Q: Which surface of the target does the binder cover?

A: A largely helical face of a putative bacterial pterin-4-alpha-carbinolamine dehydratase, where leucines and alanines lie among charged side chains. The binder is a nanobody. All structures and binding effects here, however plausible, are computed rather than measured.

Q: The target sequence is: MTRPQIPDTAIPDGWTRDGDAIARRFTFANFSQAWGFMSRVALLAEAADHHPDWRNVWNRVDIRLTTHDAGGLTAKDTDLARAINDLKDDHRT

The starting nanobody, numbered sequentially rather than by an antibody scheme, is: QVQLVESGGGSAQPGGSLRLSCAVSGSTDSVELAGWFRQAPGKQRELVARIARAGGLTNYADSVKGRFTISRDNGWNTVYLQSNSLKPEDSAVYYCNVNTVDDATGGISQYWGQGTQVTVSS

Here is the predicted structure of the unmutated complex.
Amino acid sequence: MTRPQIPDTAIPDGWTRDGDAIARRFTFANFSQAWGFMSRVALLAEAADHHPDWRNVWNRVDIRLTTHDAGGLTAKDTDLARAINDLKDDHRT
Amino acid sequence: QVQLVESGGGSAQPGGSLRLSCAVSGSTDSVELAGWFRQAPGKQRELVARIARAGGLTNYADSVKGRFTISRDNGWNTVYLQSNSLKPEDSAVYYCNVNTVDDATGGISQYWGQGTQVTVSS
Repeated sequence: MTRPQIPDTAIPDGWTRDGDAIARRFTFANFSQAWGFMSRVALLAEAADHHPDWRNVWNRVDIRLTTHDAGGLTAKDTDLARAINDLKDDHRT
Repeated sequence: QVQLVESGGGSAQPGGSLRLSCAVSGSTDSVELAGWFRQAPGKQRELVARIARAGGLTNYADSVKGRFTISRDNGWNTVYLQSNSLKPEDSAVYYCNVNTVDDATGGISQYWGQGTQVTVSS
């Protein structure tokens, strides 16, 4: 038996399906801003107990989320992606 | 740049409840992650619960799932641990922990409270 798959409508804005994963590129004005964003994502990952496959080249951060144990996407991936989107939209309220 | 003070520890009977509080002062706007850890005599400090500022994400140790709840006020001035259905195995010193991110450098800093003792009778 297979687990229910994550439908395309559950993929958060800005993320795209990439095989068994979802992925998004973030671009910043400089490295320090990219690093600060990565620091915040790292803390989100610790809270979620779910960690990205990602890379950083200068001002670009590429994030790929999948659930290795499940062989594909789960709610852990889309929940973390949504939280990451909230960082990008943070208005400091 | 933040200071943490735990309170709410004490003695409880098995099955009882305690609510731990962590008063956070200083640069509270920089707090991105808060949590509770515990350490029993002769054991390593272990994660109990964490809560993130963004997304409302939480994480609990398996041993406390369904019994403990982490929360915080809107201003992140207080972080709570509601500890229900207490067991003797929950006896430990409980520590508040927060992580901050420095906007200028992107650096992460970690802060710990002094701890509060929880003792559940056997």

What is the verdict on the binder substitutions Glu32Trp/Leu33Met/Asn99Lys?

A: Detrimental to predicted binding. In CDR1, Trp32 still lies against the target's Arg40 and Leu43 and reaches Leu87, but cannot form the salt bridge that Glu32 makes with Arg40. Met33 adds contact with the target's Glu46, while Lys99 in CDR3 rests on Leu43 as asparagine does. The lost charge pair may matter, though the three effects cannot be separated.

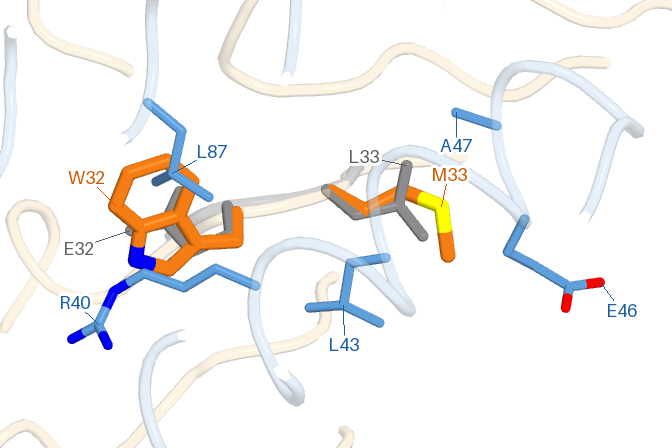
Glu32Trp and Leu33Met near the target's Arg40, Leu43 and Glu46, with old side chains gray, new ones orange and target residues blue. Dashes in these pictures mark polar contacts in a single prediction; a bond that most other predictions lack is treated as absent in the text.

Q: How does predicted affinity change with Val101Glu?

A: It falls sharply. Val101 in CDR3 sits against the target's Ser39 and Arg40, whereas the glutamate design has no reliable pose. Even with an arginine nearby, partly burying a carboxylate may cost more than it returns.

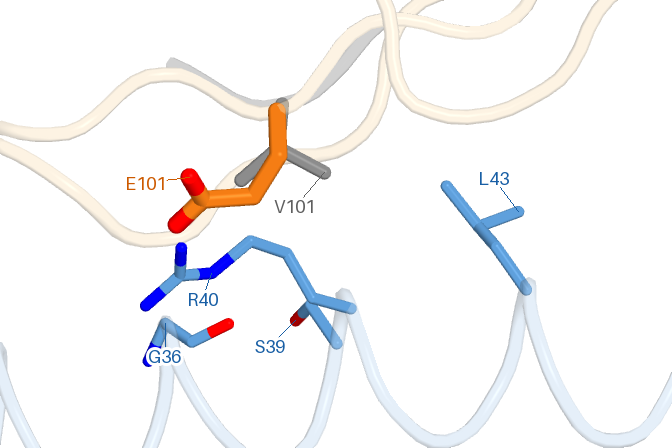
Val101Glu beside the target's Gly36, Ser39, Arg40 and Leu43.

Q: What's the likely effect of Ala104Val?

A: Likely no real change in binding. Either side chain at this CDR3 position only grazes the target's Ser32, so the extra methyl groups have little to bury against.

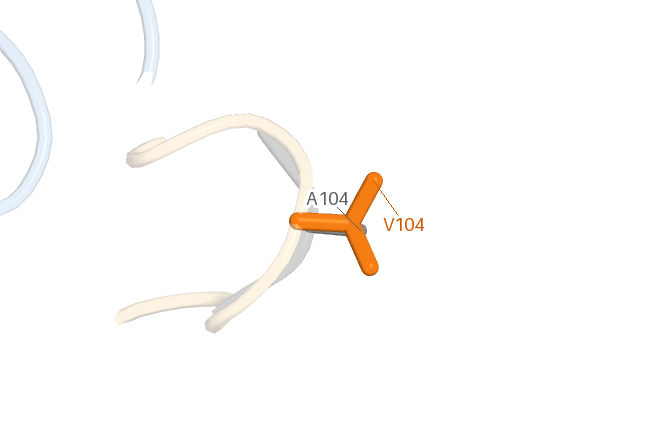
Ala104Val, with no target residue near enough to be drawn.

Q: What happens to binding with Arg50His/Val101Tyr/Asp103Trp?

A: It is predicted to stay roughly unchanged. Two salt bridges disappear, from Arg50 in CDR2 to the target's Glu46 and from Asp103 in CDR3 to Arg40. In exchange, His50 contacts the target's Glu46 and Ala47, Tyr101 covers Gly36 and Arg40, and Trp103 lies against Arg40 and Arg92. New packing may offset the lost charge pairs.

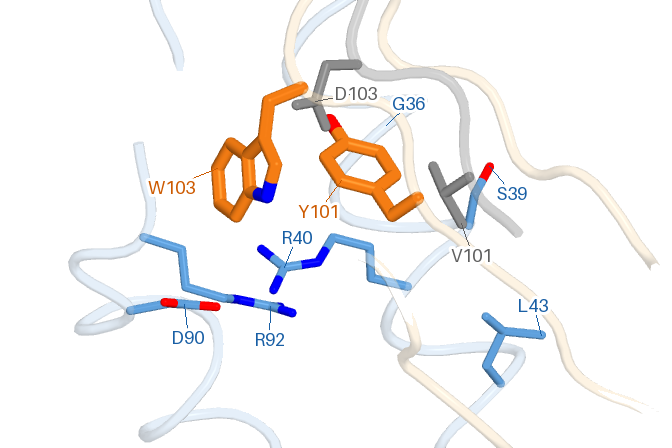
Val101Tyr and Asp103Trp near the target's Gly36, Arg40 and Arg92.

Q: Would Ala104Thr disrupt binding?

A: No, predicted binding looks undisturbed. Threonine, like alanine and valine, merely brushes the target's Ser32, suggesting that this position contributes little. The starting design remains the parent sequence.

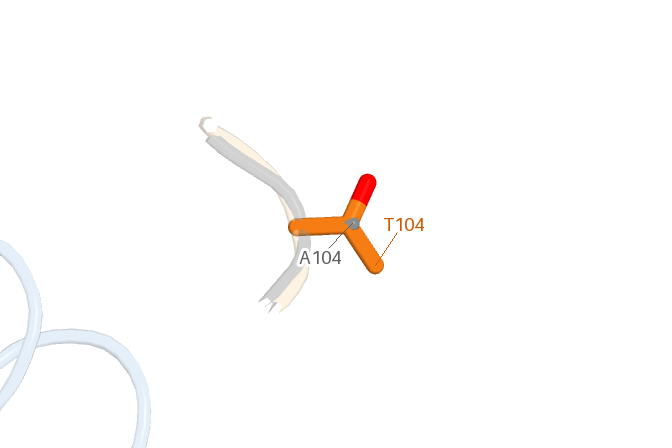
Ala104Thr, with no target residue within drawing range.

Q: Can the Leu57Tyr design out-bind the parent sequence?

A: Yes, it is predicted to, and it becomes the new parent. Leu57 in CDR2 touches the target's Ala47 and Ala83, while tyrosine spreads across Leu44, Ala47 and Ala48. A broad ring plausibly suits a patch whose small alanines leave room for it. The gain comes despite some lost contacts, including a backbone hydrogen bond from the binder's Asn59 to the target's Ala47.

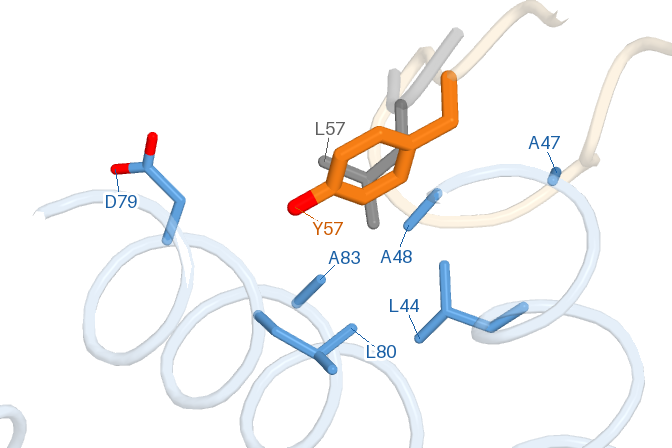
Leu57Tyr among the target's Leu44, Ala47, Ala48 and Ala83.

Q: What is the verdict on Leu33Phe/Tyr57Phe/Asp103Glu?

A: Strongly detrimental in the prediction, and the binder shifts on the target. Phe33 adds the target's Leu44 to its Leu43 contact, and Phe57 extends to Asp79, Leu80 and Ala83. However, Glu103 gives up the salt bridge to the target's Arg40 and, while hydrogen-bonding to His91 through backbone, lands near the like-charged Asp89. The binder's Arg50 also loses its salt bridge. With the whole pose moving, no single substitution can be blamed.

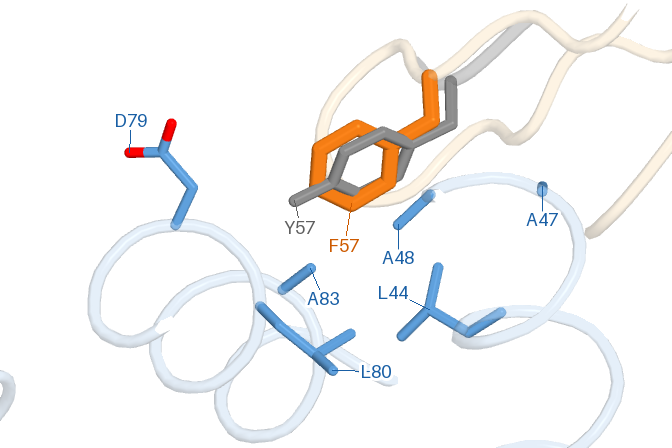
Tyr57Phe near the target's Leu44, Ala47, Asp79, Leu80 and Ala83.

Q: Describe the change in predicted affinity from Ala54Tyr.

A: It rises, and the substitution is carried forward. In the parent sequence, Ala54 in CDR2 scarcely reaches the target's Leu44. Tyrosine extends to the target's Asp86, Leu87, Asp90 and His91 and hydrogen-bonds to Asp90. A nonpolar ring with a polar tip seems well matched to a leucine surrounded by polar residues.

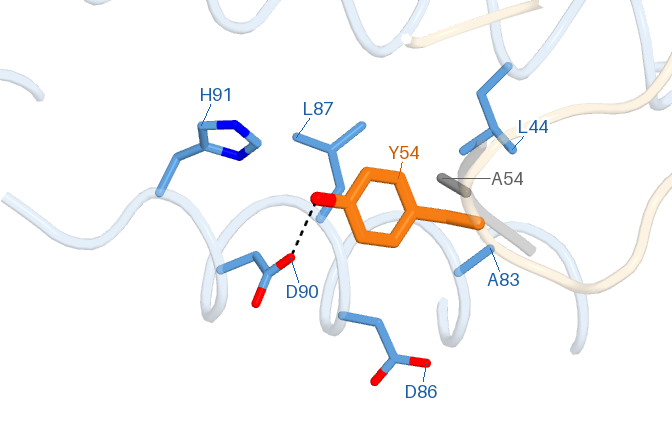
Ala54Tyr facing the target's Asp86, Leu87, Asp90 and His91.

Q: What's the likely effect of Leu33Arg/Asn99Phe/Asp103Glu?

A: Likely a gain in binding, and all three join the parent sequence. Arg33 keeps leucine's contact with the target's Leu43 and adds a hydrogen bond to its backbone, while Phe99 offers that same leucine a more hydrophobic partner than asparagine. Glu103, one carbon longer than aspartate, holds the salt bridge to the target's Arg40 and also hydrogen-bonds to His91. Elsewhere, the binder's Asn59 bonds to the backbone of the target's Ala47, and Arg50 loses its salt bridge to Glu46. The credit belongs to the set, especially as Asp103Glu also appears in the earlier design whose pose shifts.

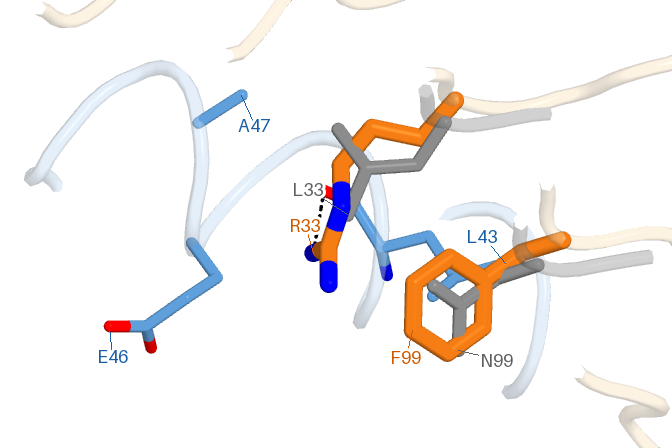
Leu33Arg and Asn99Phe around the target's Leu43, Glu46 and Ala47.

Q: What happens to binding if we go with Ile108Leu?

A: It is predicted to weaken. Ile108 in CDR3 touches the target's Ser39 and Leu43, but leucine keeps only Leu43, and the binder's Gly106 loses its backbone hydrogen bond to Ser39. Branching close to the backbone may help hold this loop against the helix.

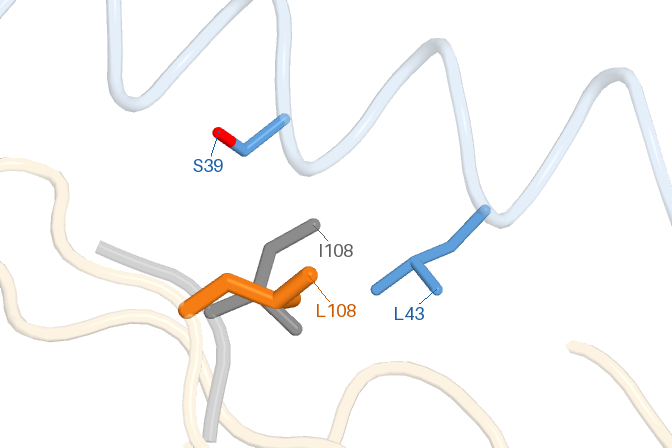
Ile108Leu next to the target's Ser39 and Leu43.

Q: Would Tyr57Leu disrupt binding?

A: Yes, severely, according to the prediction. In the current parent, Tyr57 covers the target's Leu44, Ala47 and Ala48 and hydrogen-bonds to the backbone of Leu80. Leucine touches only Ala48 and Ala83 and has no hydroxyl to offer. New contacts from the binder's Arg33 and Arg50 evidently do not compensate.

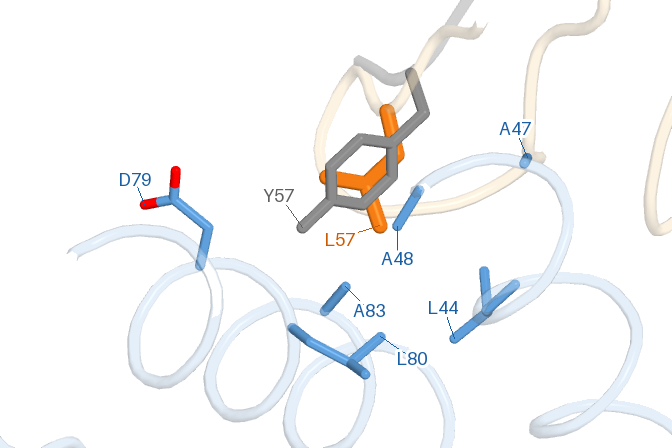
Tyr57Leu near the target's Leu44, Ala48, Leu80 and Ala83.

Q: Can the Gly55Thr design out-bind the parent sequence?

A: No, it is predicted to fall far short, with no dependable pose. Gly55 in CDR2 hardly touches the target's Ala83, so lost contacts do not explain this. The loop may need glycine's backbone freedom, or lack room for a side chain.

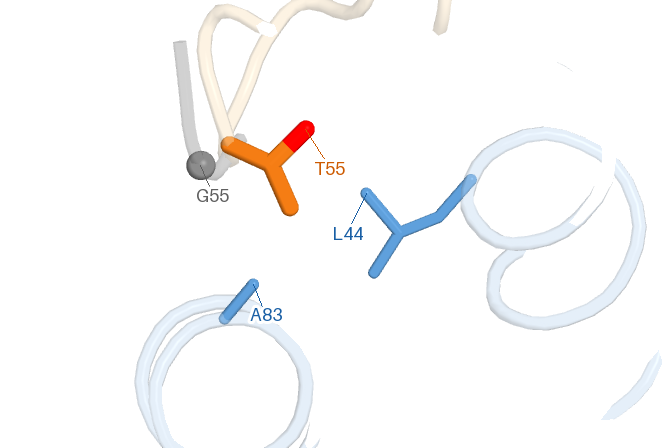
Gly55Thr laid onto the parent's pose, near the target's Leu44 and Ala83.

Q: What is the verdict on Glu32Asp/Tyr54Met/Thr105Met?

A: Highly detrimental to predicted binding, and the model cannot place this design with confidence. In the parent, Glu32 pairs with the target's Arg40 and hydrogen-bonds to His91, Tyr54 bonds to Asp90 and His91, and Thr105 in CDR3 just skims Ser32 and Trp35. Shortening the acid and removing the tyrosine could each weaken the network around His91, but this design cannot distinguish them.

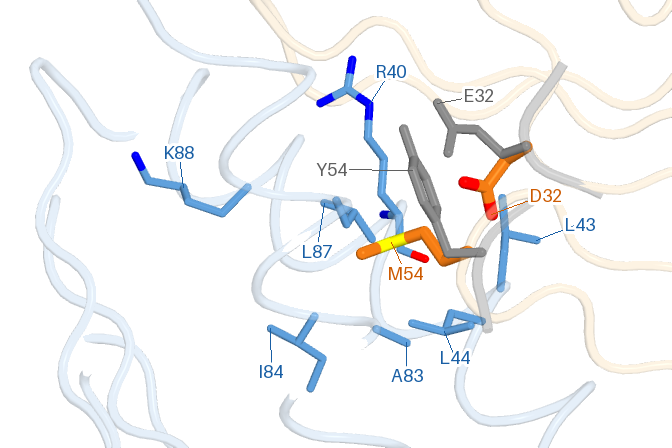
Tyr54Met and Glu32Asp laid onto the parent's pose, near the target's Arg40, Leu43 and Leu87.

Q: How does predicted affinity respond to Tyr54Arg?

A: It drops steeply. Arginine forms salt bridges with the target's Asp86 and Asp90 and still touches Leu87, but loses tyrosine's hydrogen bond to His91. Exposed salt bridges compete with water, and here they are probably a poor trade for a rigid ring with a well-placed hydroxyl.

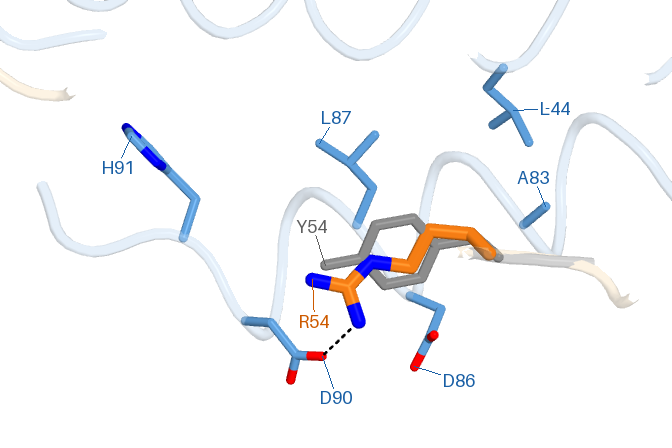
Tyr54Arg facing the target's Asp86, Leu87, Asp90 and His91.

Q: What's the likely effect of Tyr57Asn?

A: Likely a large loss in binding, and no convincing pose emerges. Asparagine can form hydrogen bonds, but is presumably too short and polar to cover the target's Leu44, Ala47 and Ala48 while reaching the backbone of Leu80 as tyrosine does.

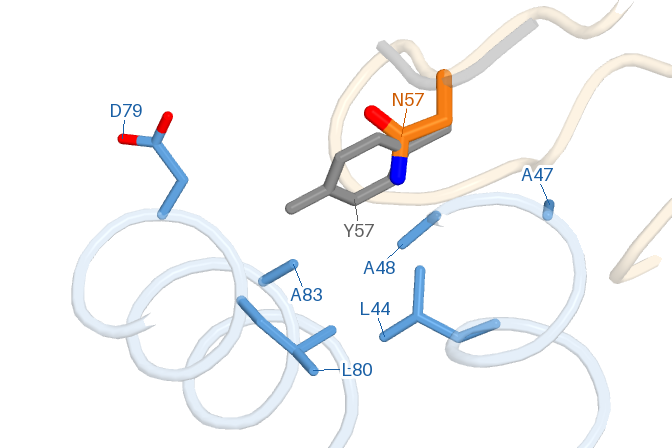
Tyr57Asn laid onto the parent's pose, near the target's Leu44, Ala47, Ala48 and Leu80.

Q: What happens to binding with Gly106Phe?

A: It is predicted to become much weaker, with the binder's placement uncertain. The backbone of Gly106 in CDR3 hydrogen-bonds to the target's Ser39, an approach close enough that a bulky ring may crowd the helix or distort the loop.

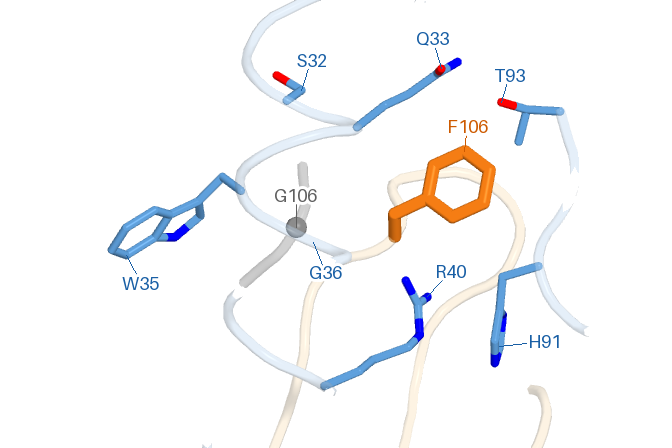
Gly106Phe laid onto the parent's pose, near the target's Ser32, Trp35 and Gly36.

Q: Would Glu32Asp by itself disrupt binding?

A: Yes, predicted binding suffers badly, and there is no trustworthy pose. Glu32 lies against the target's Leu43 while engaging both Arg40 and His91. Aspartate has the same charge but is one carbon shorter, so reach appears to be crucial. This substitution alone could account for the loss in the triple design containing it.

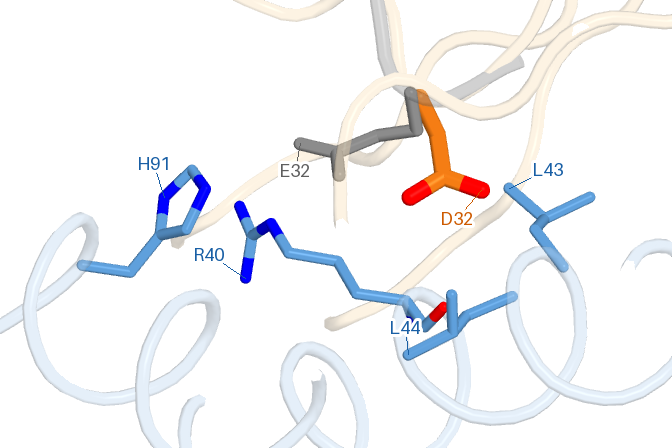
Glu32Asp laid onto the parent's pose, near the target's Arg40, Leu43 and His91.

Q: Can the Tyr54Ser design out-bind the parent sequence?

A: No, its predicted binding is far weaker. Serine touches the target's Leu87 and hydrogen-bonds to the backbone of Ala83, but no longer reaches Asp90 or His91. The binder's Glu103 also loses its salt bridge to the target's Arg40, and Asn59 its hold on Ala47. A hydroxyl apparently needs the ring to carry it far enough.

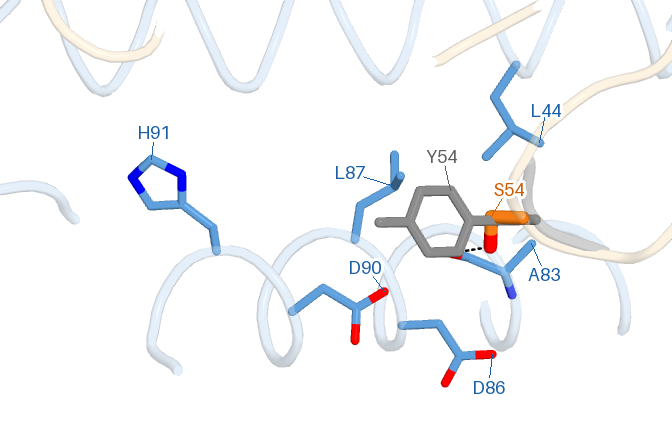
Tyr54Ser near the target's Ala83, Leu87, Asp90 and His91.

Q: What is the verdict on Gly55Ala/Ala104Asp/Gly106Tyr?

A: Very detrimental in the prediction, again without a credible pose. The design replaces the glycine beside the target's Ala83 and the one bonded to Ser39, and adds a charge near Ser32. Both glycines tolerate other substitutions poorly, which makes them the likelier causes, though neither is isolated here.

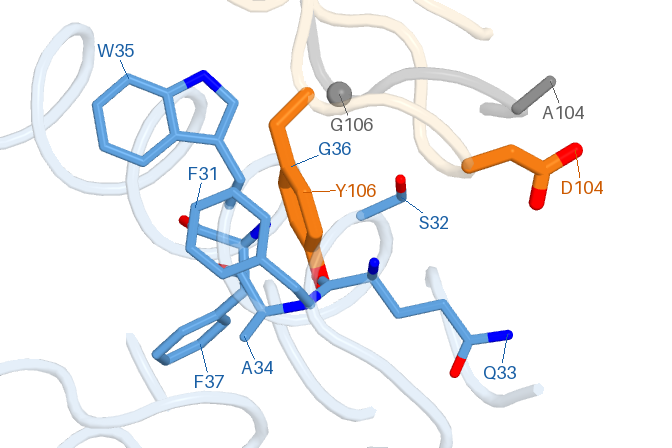
Gly106Tyr and Ala104Asp laid onto the parent's pose, near the target's Ser32, Trp35 and Gly36.

Q: Which design is best overall?

A: The one carrying Leu33Arg/Ala54Tyr/Leu57Tyr/Asn99Phe/Asp103Glu. It is predicted to bind far better than the starting nanobody, with a confidently modelled interface.

Its sequence is: QVQLVESGGGSAQPGGSLRLSCAVSGSTDSVERAGWFRQAPGKQRELVARIARYGGYTNYADSVKGRFTISRDNGWNTVYLQSNSLKPEDSAVYYCNVFTVDEATGGISQYWGQGTQVTVSS

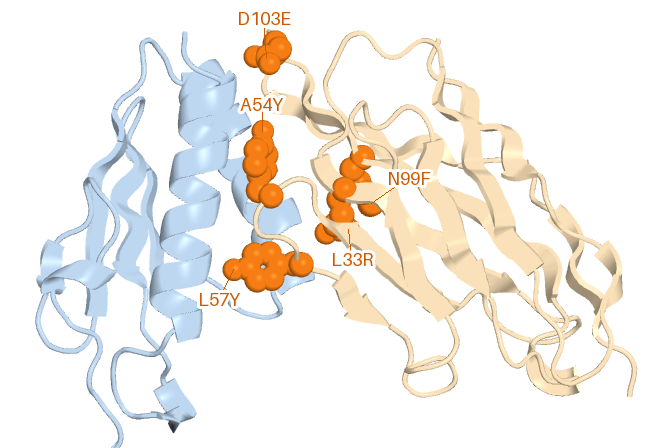
The final complex, with the target pale blue, the binder pale orange and side chains that differ from the start as orange spheres.

Q: What does this target want from a binder?

A: The predictions favor two tyrosines in CDR2, each combining packing with hydrogen bonding. Tyr54 covers the target's Leu87 and bonds to Asp90 and His91, while Tyr57 covers Leu44, Ala47 and Ala48 and bonds to the backbone of Leu80.

They also favor glutamates at binder positions 32 and 103, long enough to engage both Arg40 and His91 on the target. Arg33, Phe99 and Ile108 surround the target's Leu43, and Val101 rests on Gly36, Ser39 and Arg40. The support for Arg33, Phe99 and Glu103 is only as a group. Position 104 accepts alanine, valine or threonine about equally.

The predictions argue against replacing either tyrosine with a smaller or charged residue, shortening Glu32, putting an acid at 101, swapping Ile108 for leucine, or adding bulk at Gly55 or Gly106. On this surface, modelled binding seems to depend on shape and reach, which extra contacts or a matching charge do not reliably replace.